# Designing a minibinder against ribonuclease VapC

Target, ribonuclease VapC: MMSPRLVLDTNVLVSALLFRSASLAWLRTAWQSGSIRPLASRETVSELLRVLTYPKFGLTVADREDLLADYLPWCETVLIPVPPPAVPDCHDPFDQPFLVLALAGHATALLTGDRDLLVLADDVPIPILTAADMKTRLTVTPEKR

Starting binder: SKAEDARNQRLQESAKVIVYLFAHDMTVGQLETEIAENEKIGSDLAKHIVVALKDLRERKKAQ

Predicted starting complex, target first:
Amino acid sequence: MMSPRLVLDTNVLVSALLFRSASLAWLRTAWQSGSIRPLASRETVSELLRVLTYPKFGLTVADREDLLADYLPWCETVLIPVPPPAVPDCHDPFDQPFLVLALAGHATALLTGDRDLLVLADDVPIPILTAADMKTRLTVTPEKR
Amino acid sequence: SKAEDARNQRLQESAKVIVYLFAHDMTVGQLETEIAENEKIGSDLAKHIVVALKDLRERKKAQ
């Protein structure tokens, strides 16, 4: 069985790294065990670096390094082609790289809680799901495909 | 300690990921400049990035 290859938007990723929410904590265990494979591109890593500096998180430099060290080593890296695949315009332009990565990387799904991304699900060939929906799909006994 | 060694190993792997993703369309010198000016990257991680860049530079000389 192949592990699902998932793009995690910034809020899902930050929540999984920072918070003990039961709905998102499973992601961190899952990627560190190899049960899922998170995808990363230059642009999505750049966005993560930027967001981790936000004052509301109160993170020290060492805290940010520890969070990156709990994530990046397990990522499958994707080099985005030039020109990148066409994607619908996001309401928030900082969300564009996650859609681009999902298409260019042939992701199993893009995980988000953002309604502006979820409403695009019918406009792209990659499933756009909440983390809760993905968790439900993964707790069903795997079938041979 | 084991915990410190594990963290150090993960920082090393994280640095390799960053170098791979960021150096694709850049020269090593361009990336070194960007790393030196990027306050988002902490000092421990930046040290490992510098090592990974030196490795990349040495491999390119050997080619």
């Amino acid at each position: 069985m192949m592990s699902p290859r998932l793009v995690l938007d910034t809020n899902v990723l930050v929540s999984a790294l920072l918070f003990r929410s039961a709905s998102l904590a499973w992601l961190r265990t899952a990627w560190q065990s190899g049960s899922i494979r998170p995808l990363a591109s230059r642009e999505t890593v750049s966005e993560l670096l930027r967001v981790l500096t936000y004052p509301k998180f109160g993170l020290t430099v060492a805290d940010r390094e520890d969070l990156l060290a709990d994530y990046l080593p397990w990522c499958e890296t994707v080099l985005i082609p030039v020109p990148p695949p066409a994607v619908p315009d996001c309401h928030d332009p900082f969300d564009q790289p996650f859609l681009v990565l999902a298409l260019a990387g042939h992701a199993t799904a893009l995980l988000t809680g953002d309604r502006d991304l979820l409403v695009l699900a019918d406009d792209v060939p990659i499933p756009i799901l909440t983390a809760a929906d993905m968790k439900t799909r993964l707790t069903v006994t795997p079938e041979k495909r | 300690s084991k915990a410190e060694d594990a963290r150090n190993q993960r920082l090393q792997e994280s640095a390799k990921v960053i170098v791979y993703l960021f150096a694709h369309d850049m020269t090593v010198g361009q990336l070194e400049t960007e790393i030196a000016e990027n306050e988002k990257i902490g000092s421990d991680l930046a040290k490992h990035i510098v090592v990974a860049l030196k490795d990349l530079r040495e491999r390119k000389k050997a080619q």

Nothing here is measured: every structure and outcome is a computed prediction.

## Round 1

Problem: Binder Leu11 rests against target Glu65 and Ala69, Lys40 against target Leu49, Arg50 and Thr53, and Ile41 grazes target Leu49. Should L11Y+K40I+I41P bind worse than the starting design?

Solution: Yes, far worse by prediction, so the start remains the running best. Tyr11 hydrogen-bonds to target Asp66, but Ile40 shifts to target Val61 and other polar links to target Glu65 vanish. Proline may distort the second helix.

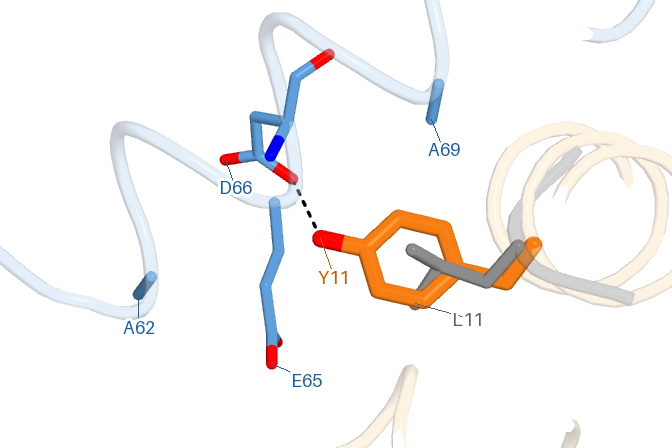
L11Y beside target Glu65, Asp66 and Ala69, with the old side chain gray, the new orange and target residues blue. Each close-up shows one of several predicted models, with close polar atoms joined by dashes; the text goes by what most predictions agree on, which may be fewer bonds.

## Round 2

Problem: Binder Arg10 forms a salt bridge with target Asp70 and contacts Ala69 and Trp74 nearby. Tyr20 lies against target Thr77 and Leu79; Met26 brushes target Arg42. What is expected of R10M+Y20L+M26Q?

Solution: Binding is likely much impaired, and the variant is dropped. None of the new residues keeps a steady contact. Losing arginine's charge and hydrogen bonding probably contributes.

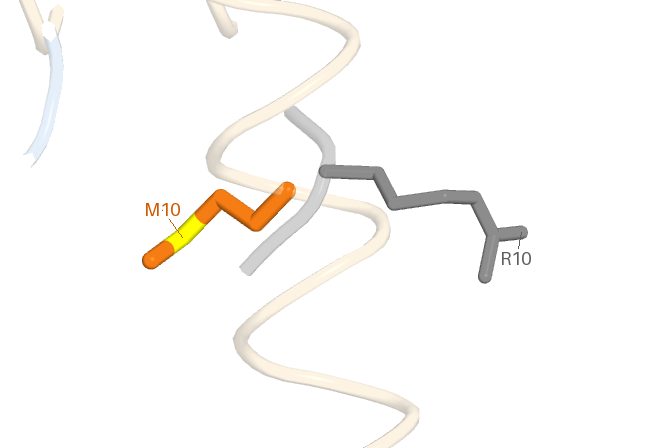
R10M, with the old binder overlaid on the new pose and no target residue near enough to draw.

## Round 3

Problem: Binder Val17 touches target Leu72 and Thr77, His24 touches target Leu79, and Leu45's backbone hydrogen-bonds to target Glu65. Does V17L+H24M+L45Y hurt binding?

Solution: Yes, severely in the model; it is discarded. Leu17 loses target Thr77, Met24 disengages and Tyr45 lacks the backbone bond. The bigger side chains at 17 and 45 may shift the binder.

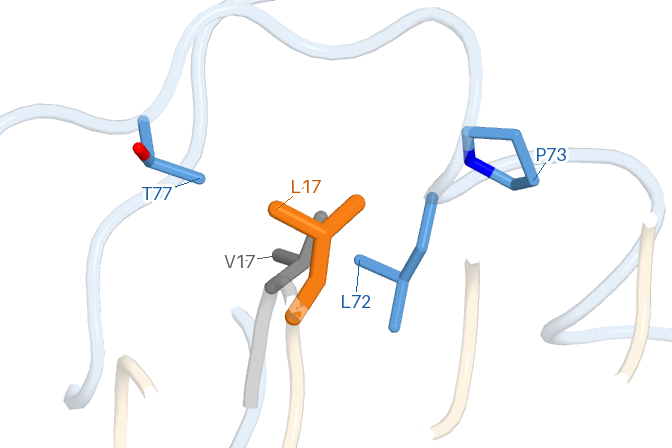
V17L near target Leu72, Pro73 and Thr77.

## Round 4

Problem: Binder Tyr20 covers target Thr77 and Leu79, Phe22 meets target Arg42, Val45 and Ser46, and Leu45 bonds to target Glu65. Should we worry about Y20T+F22L+L45F?

Solution: No, it should enhance binding, and it becomes the running best. The new residues themselves make lighter contact, but binder Ile18 reaches target Leu49 and Leu21 reaches target Val45. Trimming the rings at 20 and 22 may let the first helix settle.

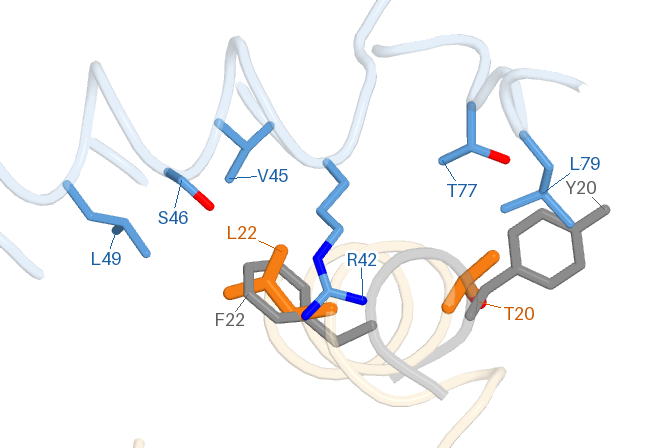
F22L and Y20T with target Arg42, Val45, Thr77 and Leu79.

## Round 5

Problem: Binder Glu32 and Glu34 have no steady target contact, while Phe45 leans on target Glu65. Briefly, how does E32D+E34G+F45L affect binding?

Solution: It improves predicted binding and is the new running best. Leu45 regains its backbone hydrogen bond to target Glu65, a plausible cause, though binder Ile18 loses target Leu49. Asp32 and Gly34 make no lasting contact, leaving their share unknown.

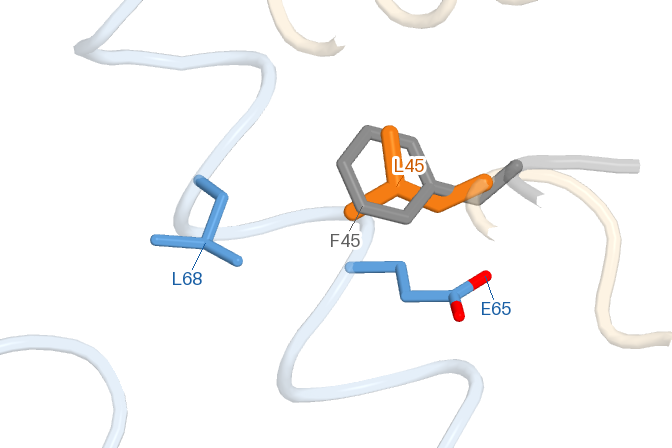
F45L beside target Glu65 and Leu68.

## Round 6

Problem: Binder Arg7 pairs with target Asp66, and Leu11 touches target Glu65. Leu21 nestles among target Ala40, Ser41, Val45 and Thr77, with a backbone hydrogen bond to target Arg42. Could R7V+L11V+L21F tighten the hold?

Solution: No, the predicted hold is far looser, so it is dropped. Both valines disengage. Phe21 touches more of the target, but binder Leu22 and His24 lose their contacts, suggesting the ring displaces its neighbors.

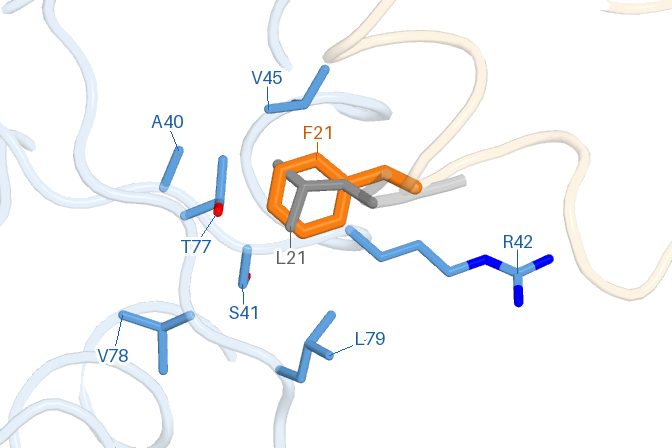
L21F among target Ala40, Arg42, Val45 and Thr77.

## Round 7

Problem: Binder Arg10 pairs with target Asp70, Leu21 fills the pocket by target Ala40, and Leu22 meets target Arg42 and Val45. Should R10N+L21P+L22V bind worse than the running best?

Solution: Yes, far worse by prediction, and it is discarded. No reliable binding position emerges, so contacts cannot explain the result. Asparagine cannot form the salt bridge, and proline may disrupt the helix.

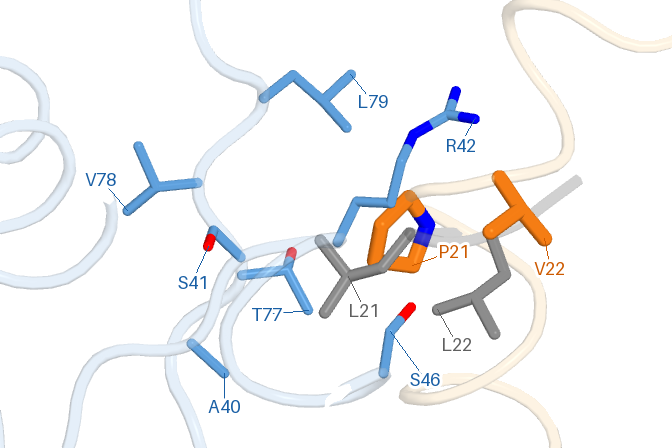
L21P and L22V overlaid on the earlier pose, near target Ala40, Arg42 and Thr77.

## Round 8

Problem: Binder Leu22 touches target Arg42 and Val45; Asp5 and His48 have no steady partner. What outcome is expected for D5L+L22F+H48P?

Solution: Binding is likely comparable, so the running best stands. Phe22 adds target Ser46, while Leu5 and Pro48 remain off the interface. Position 22 appears to accept either leucine or phenylalanine.

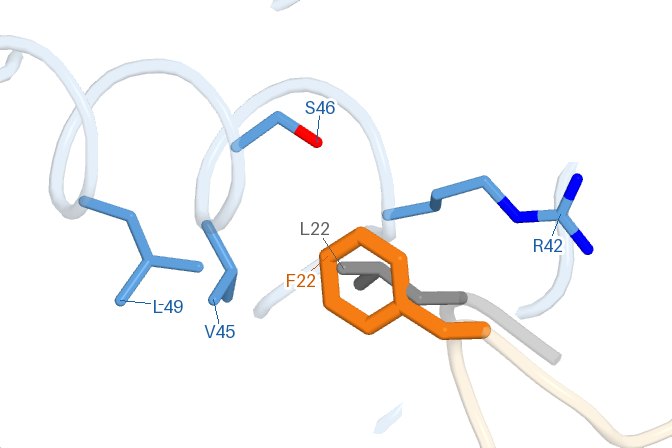
L22F beside target Arg42, Val45 and Ser46.

## Round 9

Problem: Binder Val17 spans target Leu72 and Thr77, Leu21 occupies its pocket, and Ala46 grazes target Glu65. Does V17P+L21M+A46E hurt binding?

Solution: Yes, the predicted damage is large; it is dropped. Met21 keeps the pocket contacts, but Pro17 loses target Thr77 and may kink the helix. Glu46 sits near target Glu65, where like charges probably repel.

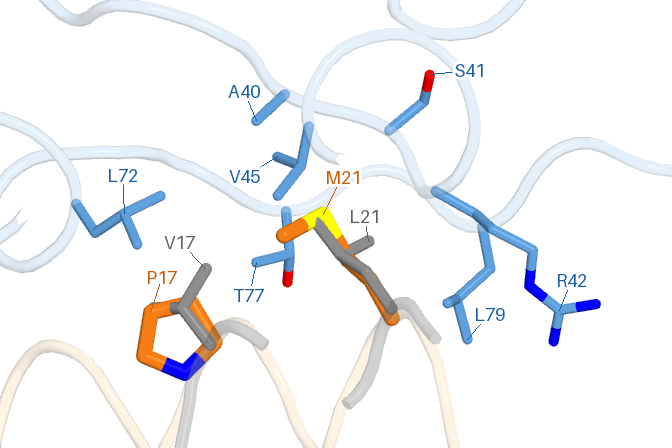
L21M and V17P with target Ala40, Val45, Leu72 and Thr77.

## Round 10

Problem: Binder Leu11, Glu13 and Ser14 touch target Glu65, Pro73 and Leu72, respectively. Is L11M+E13D+S14A cause for concern?

Solution: No, predicted binding is about the same, and the running best stays. All keep their partners; Met11 adds target Ala69 and Ala14 adds target Pro73. Similar size probably preserves the fit, and the serine hydroxyl seems dispensable.

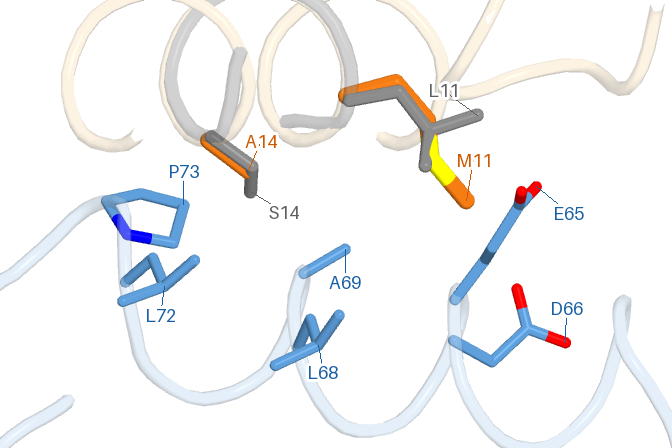
S14A and L11M near target Glu65, Ala69, Leu72 and Pro73.

## Round 11

Problem: Binder Ile18 contacts target Leu72, Leu21 sits by target Ala40 and Val45, and Ser43 hydrogen-bonds to target Glu65. In short, what does I18V+L21M+S43N do?

Solution: It greatly impairs modelled binding and is discarded. Val18 scarcely reaches target Leu72, Met21 loses target Ala40 and Val45, and Asn43 lacks the hydrogen bond. Looser hydrophobic packing may contribute.

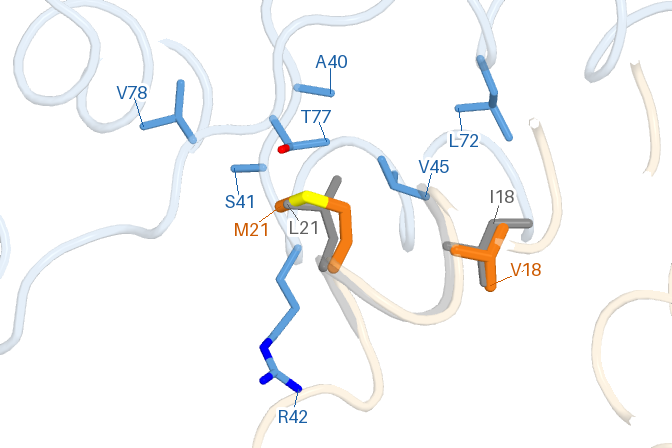
L21M and I18V with target Ala40, Val45, Leu72 and Thr77.

## Round 12

Problem: Binder Arg7 pairs with target Asp66, Val17 touches target Leu72 and Thr77, and Leu21 reaches target Ala40. Could R7Q+V17A+L21T strengthen the grip?

Solution: No, a much weaker grip is expected, so it is dropped. Gln7 offers only a hydrogen bond, and Ala17 loses target Thr77. Thr21 hydrogen-bonds to target Thr77 but misses target Ala40. The smaller residues probably leave gaps.

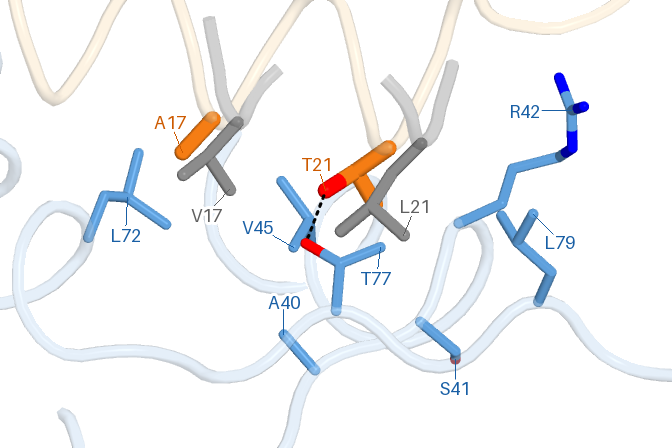
L21T and V17A near target Ala40, Leu72 and Thr77.

## Round 13

Problem: Binder Arg7 engages target Asp66, Glu13 touches target Pro73, and Leu21 fills its pocket. Should R7Q+E13D+L21Q bind worse than the running best?

Solution: Yes, far worse in the prediction; it is not kept. Gln21 hydrogen-bonds to the target backbone at Ala40, Arg42 and Val78, but binder residues 7 and 10 lose their salt bridges. The new bonds may not repay the cost of burying a polar group.

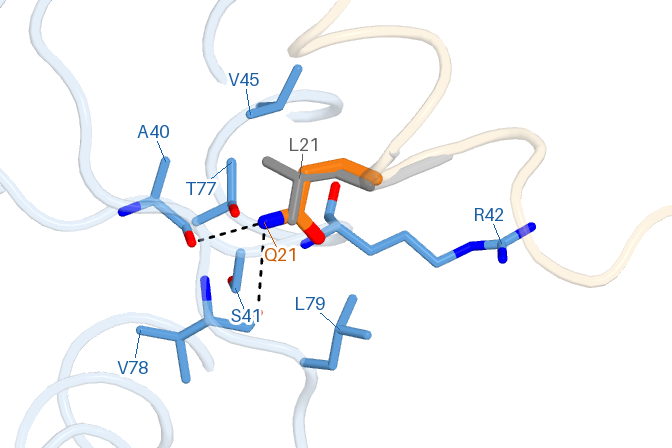
L21Q among target Ala40, Arg42, Thr77 and Val78.

## Round 14

Problem: Binder Leu21 and Leu45 make backbone hydrogen bonds to target Arg42 and Glu65, respectively, and Asp25 pairs with target Arg42. What is expected of L21R+D25Q+L45H?

Solution: Binding is likely much impaired, and the variant is dropped. All those bonds disappear, and Arg21 touches only target Thr77. A long, positive side chain probably suits neither the pocket nor the neighboring target Arg42.

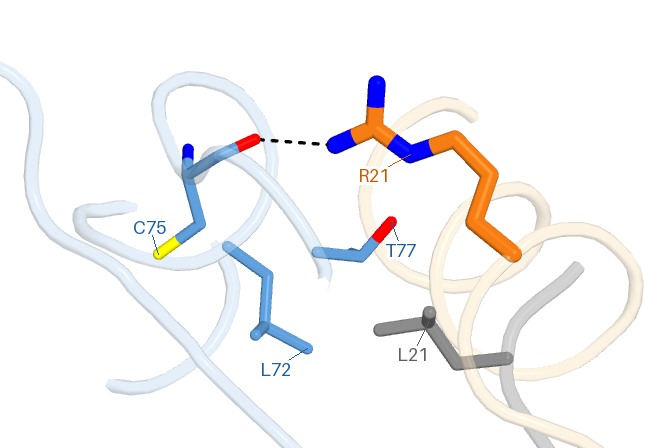
L21R near target Leu72, Cys75 and Thr77, with the old binder overlaid on the new pose.

## Round 15

Problem: Binder Ser14 and Val17 lie against target Leu72, while Val17 and Leu21 share target Thr77. Does S14M+V17W+L21W hurt binding?

Solution: Yes, heavily by prediction, so it is discarded. The model cannot place the binder reliably. Crowding is a plausible reason, since every mutation adds bulk to the same helix face.

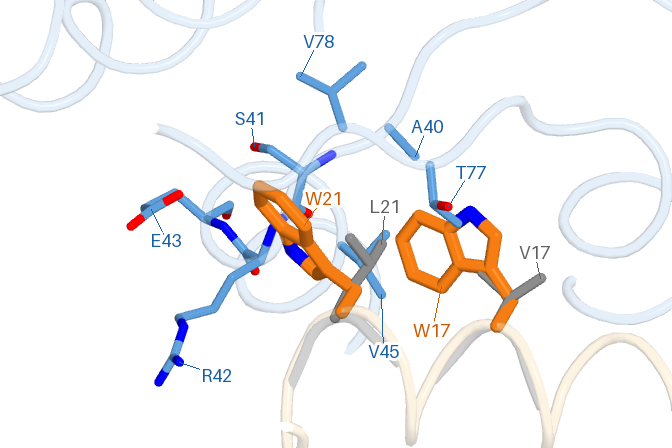
L21W and V17W overlaid on the earlier pose, near target Ala40, Val45 and Thr77.

## Round 16

Problem: Binder Arg7 pairs with target Asp66, Leu22 meets target Arg42 and Val45, and Asp44 brushes target Glu65. Should R7V+L22W+D44H worry us?

Solution: Yes, binding is predicted to worsen, and it is dropped. Trp22 keeps both partners and His44 stays peripheral, but Val7 disengages and binder Asp25 separates from target Arg42. The lost salt bridges may explain the decline.

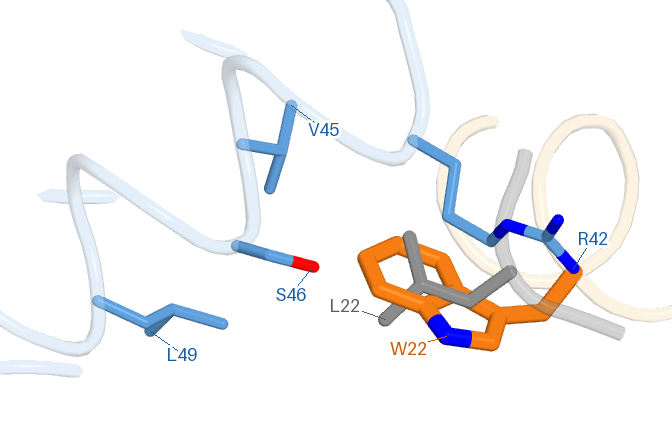
L22W beside target Arg42, Val45 and Ser46.

## Round 17

Problem: Binder Leu21 reaches target Ala40 and Val45, Asp44 grazes target Glu65, and Leu45 bonds to it. Briefly, how does L21M+D44I+L45Y fare?

Solution: Computed binding falls sharply, and the running best stands. Met21 loses target Ala40 and Val45, Ile44 disengages, and Tyr45 lacks the backbone bond. Rings at 45 consistently lose that bond, perhaps by shifting the backbone.

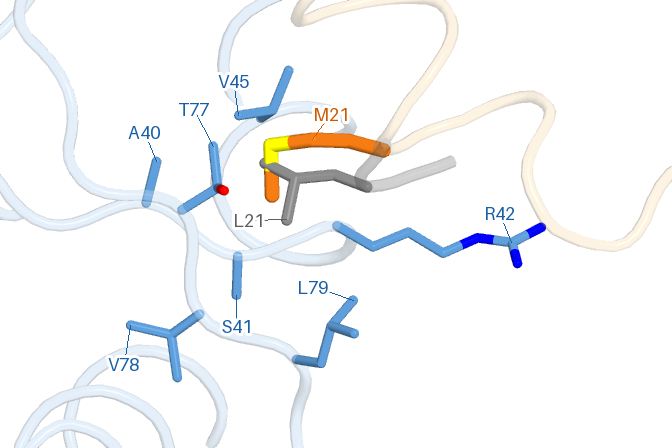
L21M with target Ala40, Arg42, Val45 and Thr77.

## Round 18

Problem: Binder Ile18 touches target Leu72, Leu21 sits in its pocket, and Ser43 bonds to target Glu65. Could I18W+L21Q+S43N tighten the hold?

Solution: No, the predicted hold is far looser; it is discarded. With no trustworthy placement, any reason is tentative: tryptophan may crowd the surface while glutamine weakens hydrophobic packing.

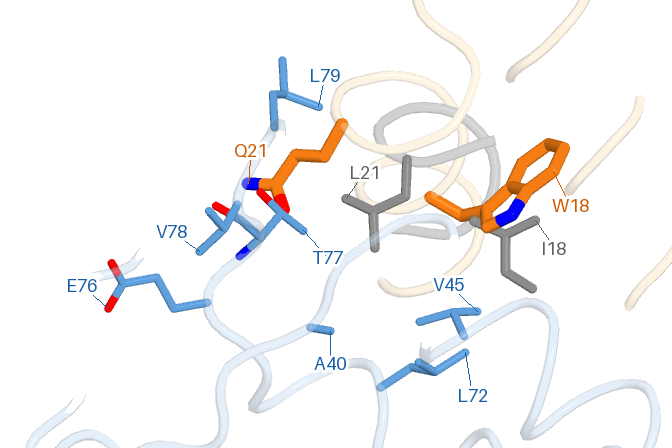
L21Q and I18W overlaid on the earlier pose, near target Ala40, Val45, Leu72 and Thr77.

## The resulting design

The overall best comes from round 5 and carries Y20T+F22L+E32D+E34G. It is predicted to bind far better than the start, with a confidently modelled interface.

Final binder: SKAEDARNQRLQESAKVIVTLLAHDMTVGQLDTGIAENEKIGSDLAKHIVVALKDLRERKKAQ

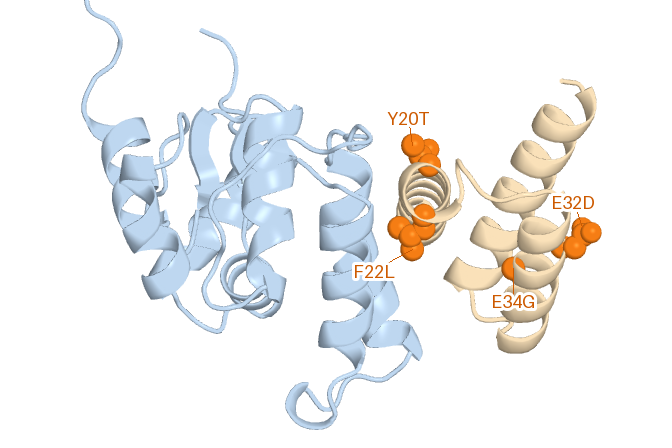
The final complex, with the target pale blue, the binder pale orange and changed side chains as orange spheres.

## What this target wants

The predictions favor medium-sized hydrophobic side chains along the binder's first helix: Val17 and Ile18 against target Leu72, and Leu21 among target Ala40, Val45 and Thr77. Every variant replacing Leu21 fares far worse, although each carries other mutations too. Leucine or phenylalanine suits position 22, threonine works at 20, and 11, 13 and 14 tolerate conservative swaps.

Around this core, the predictions favor complementary charges: binder Arg7, Arg10 and Asp25 opposite target Asp66, Asp70 and Arg42. Binder Ser43 and the Leu45 backbone supply hydrogen bonds to target Glu65.

They disfavor proline in the contacting part of the first helix, tryptophan at 17, 18 or 21, polar residues at 21, and added negative charge beside target Glu65. Because mutations always come in groups, these preferences remain inferences.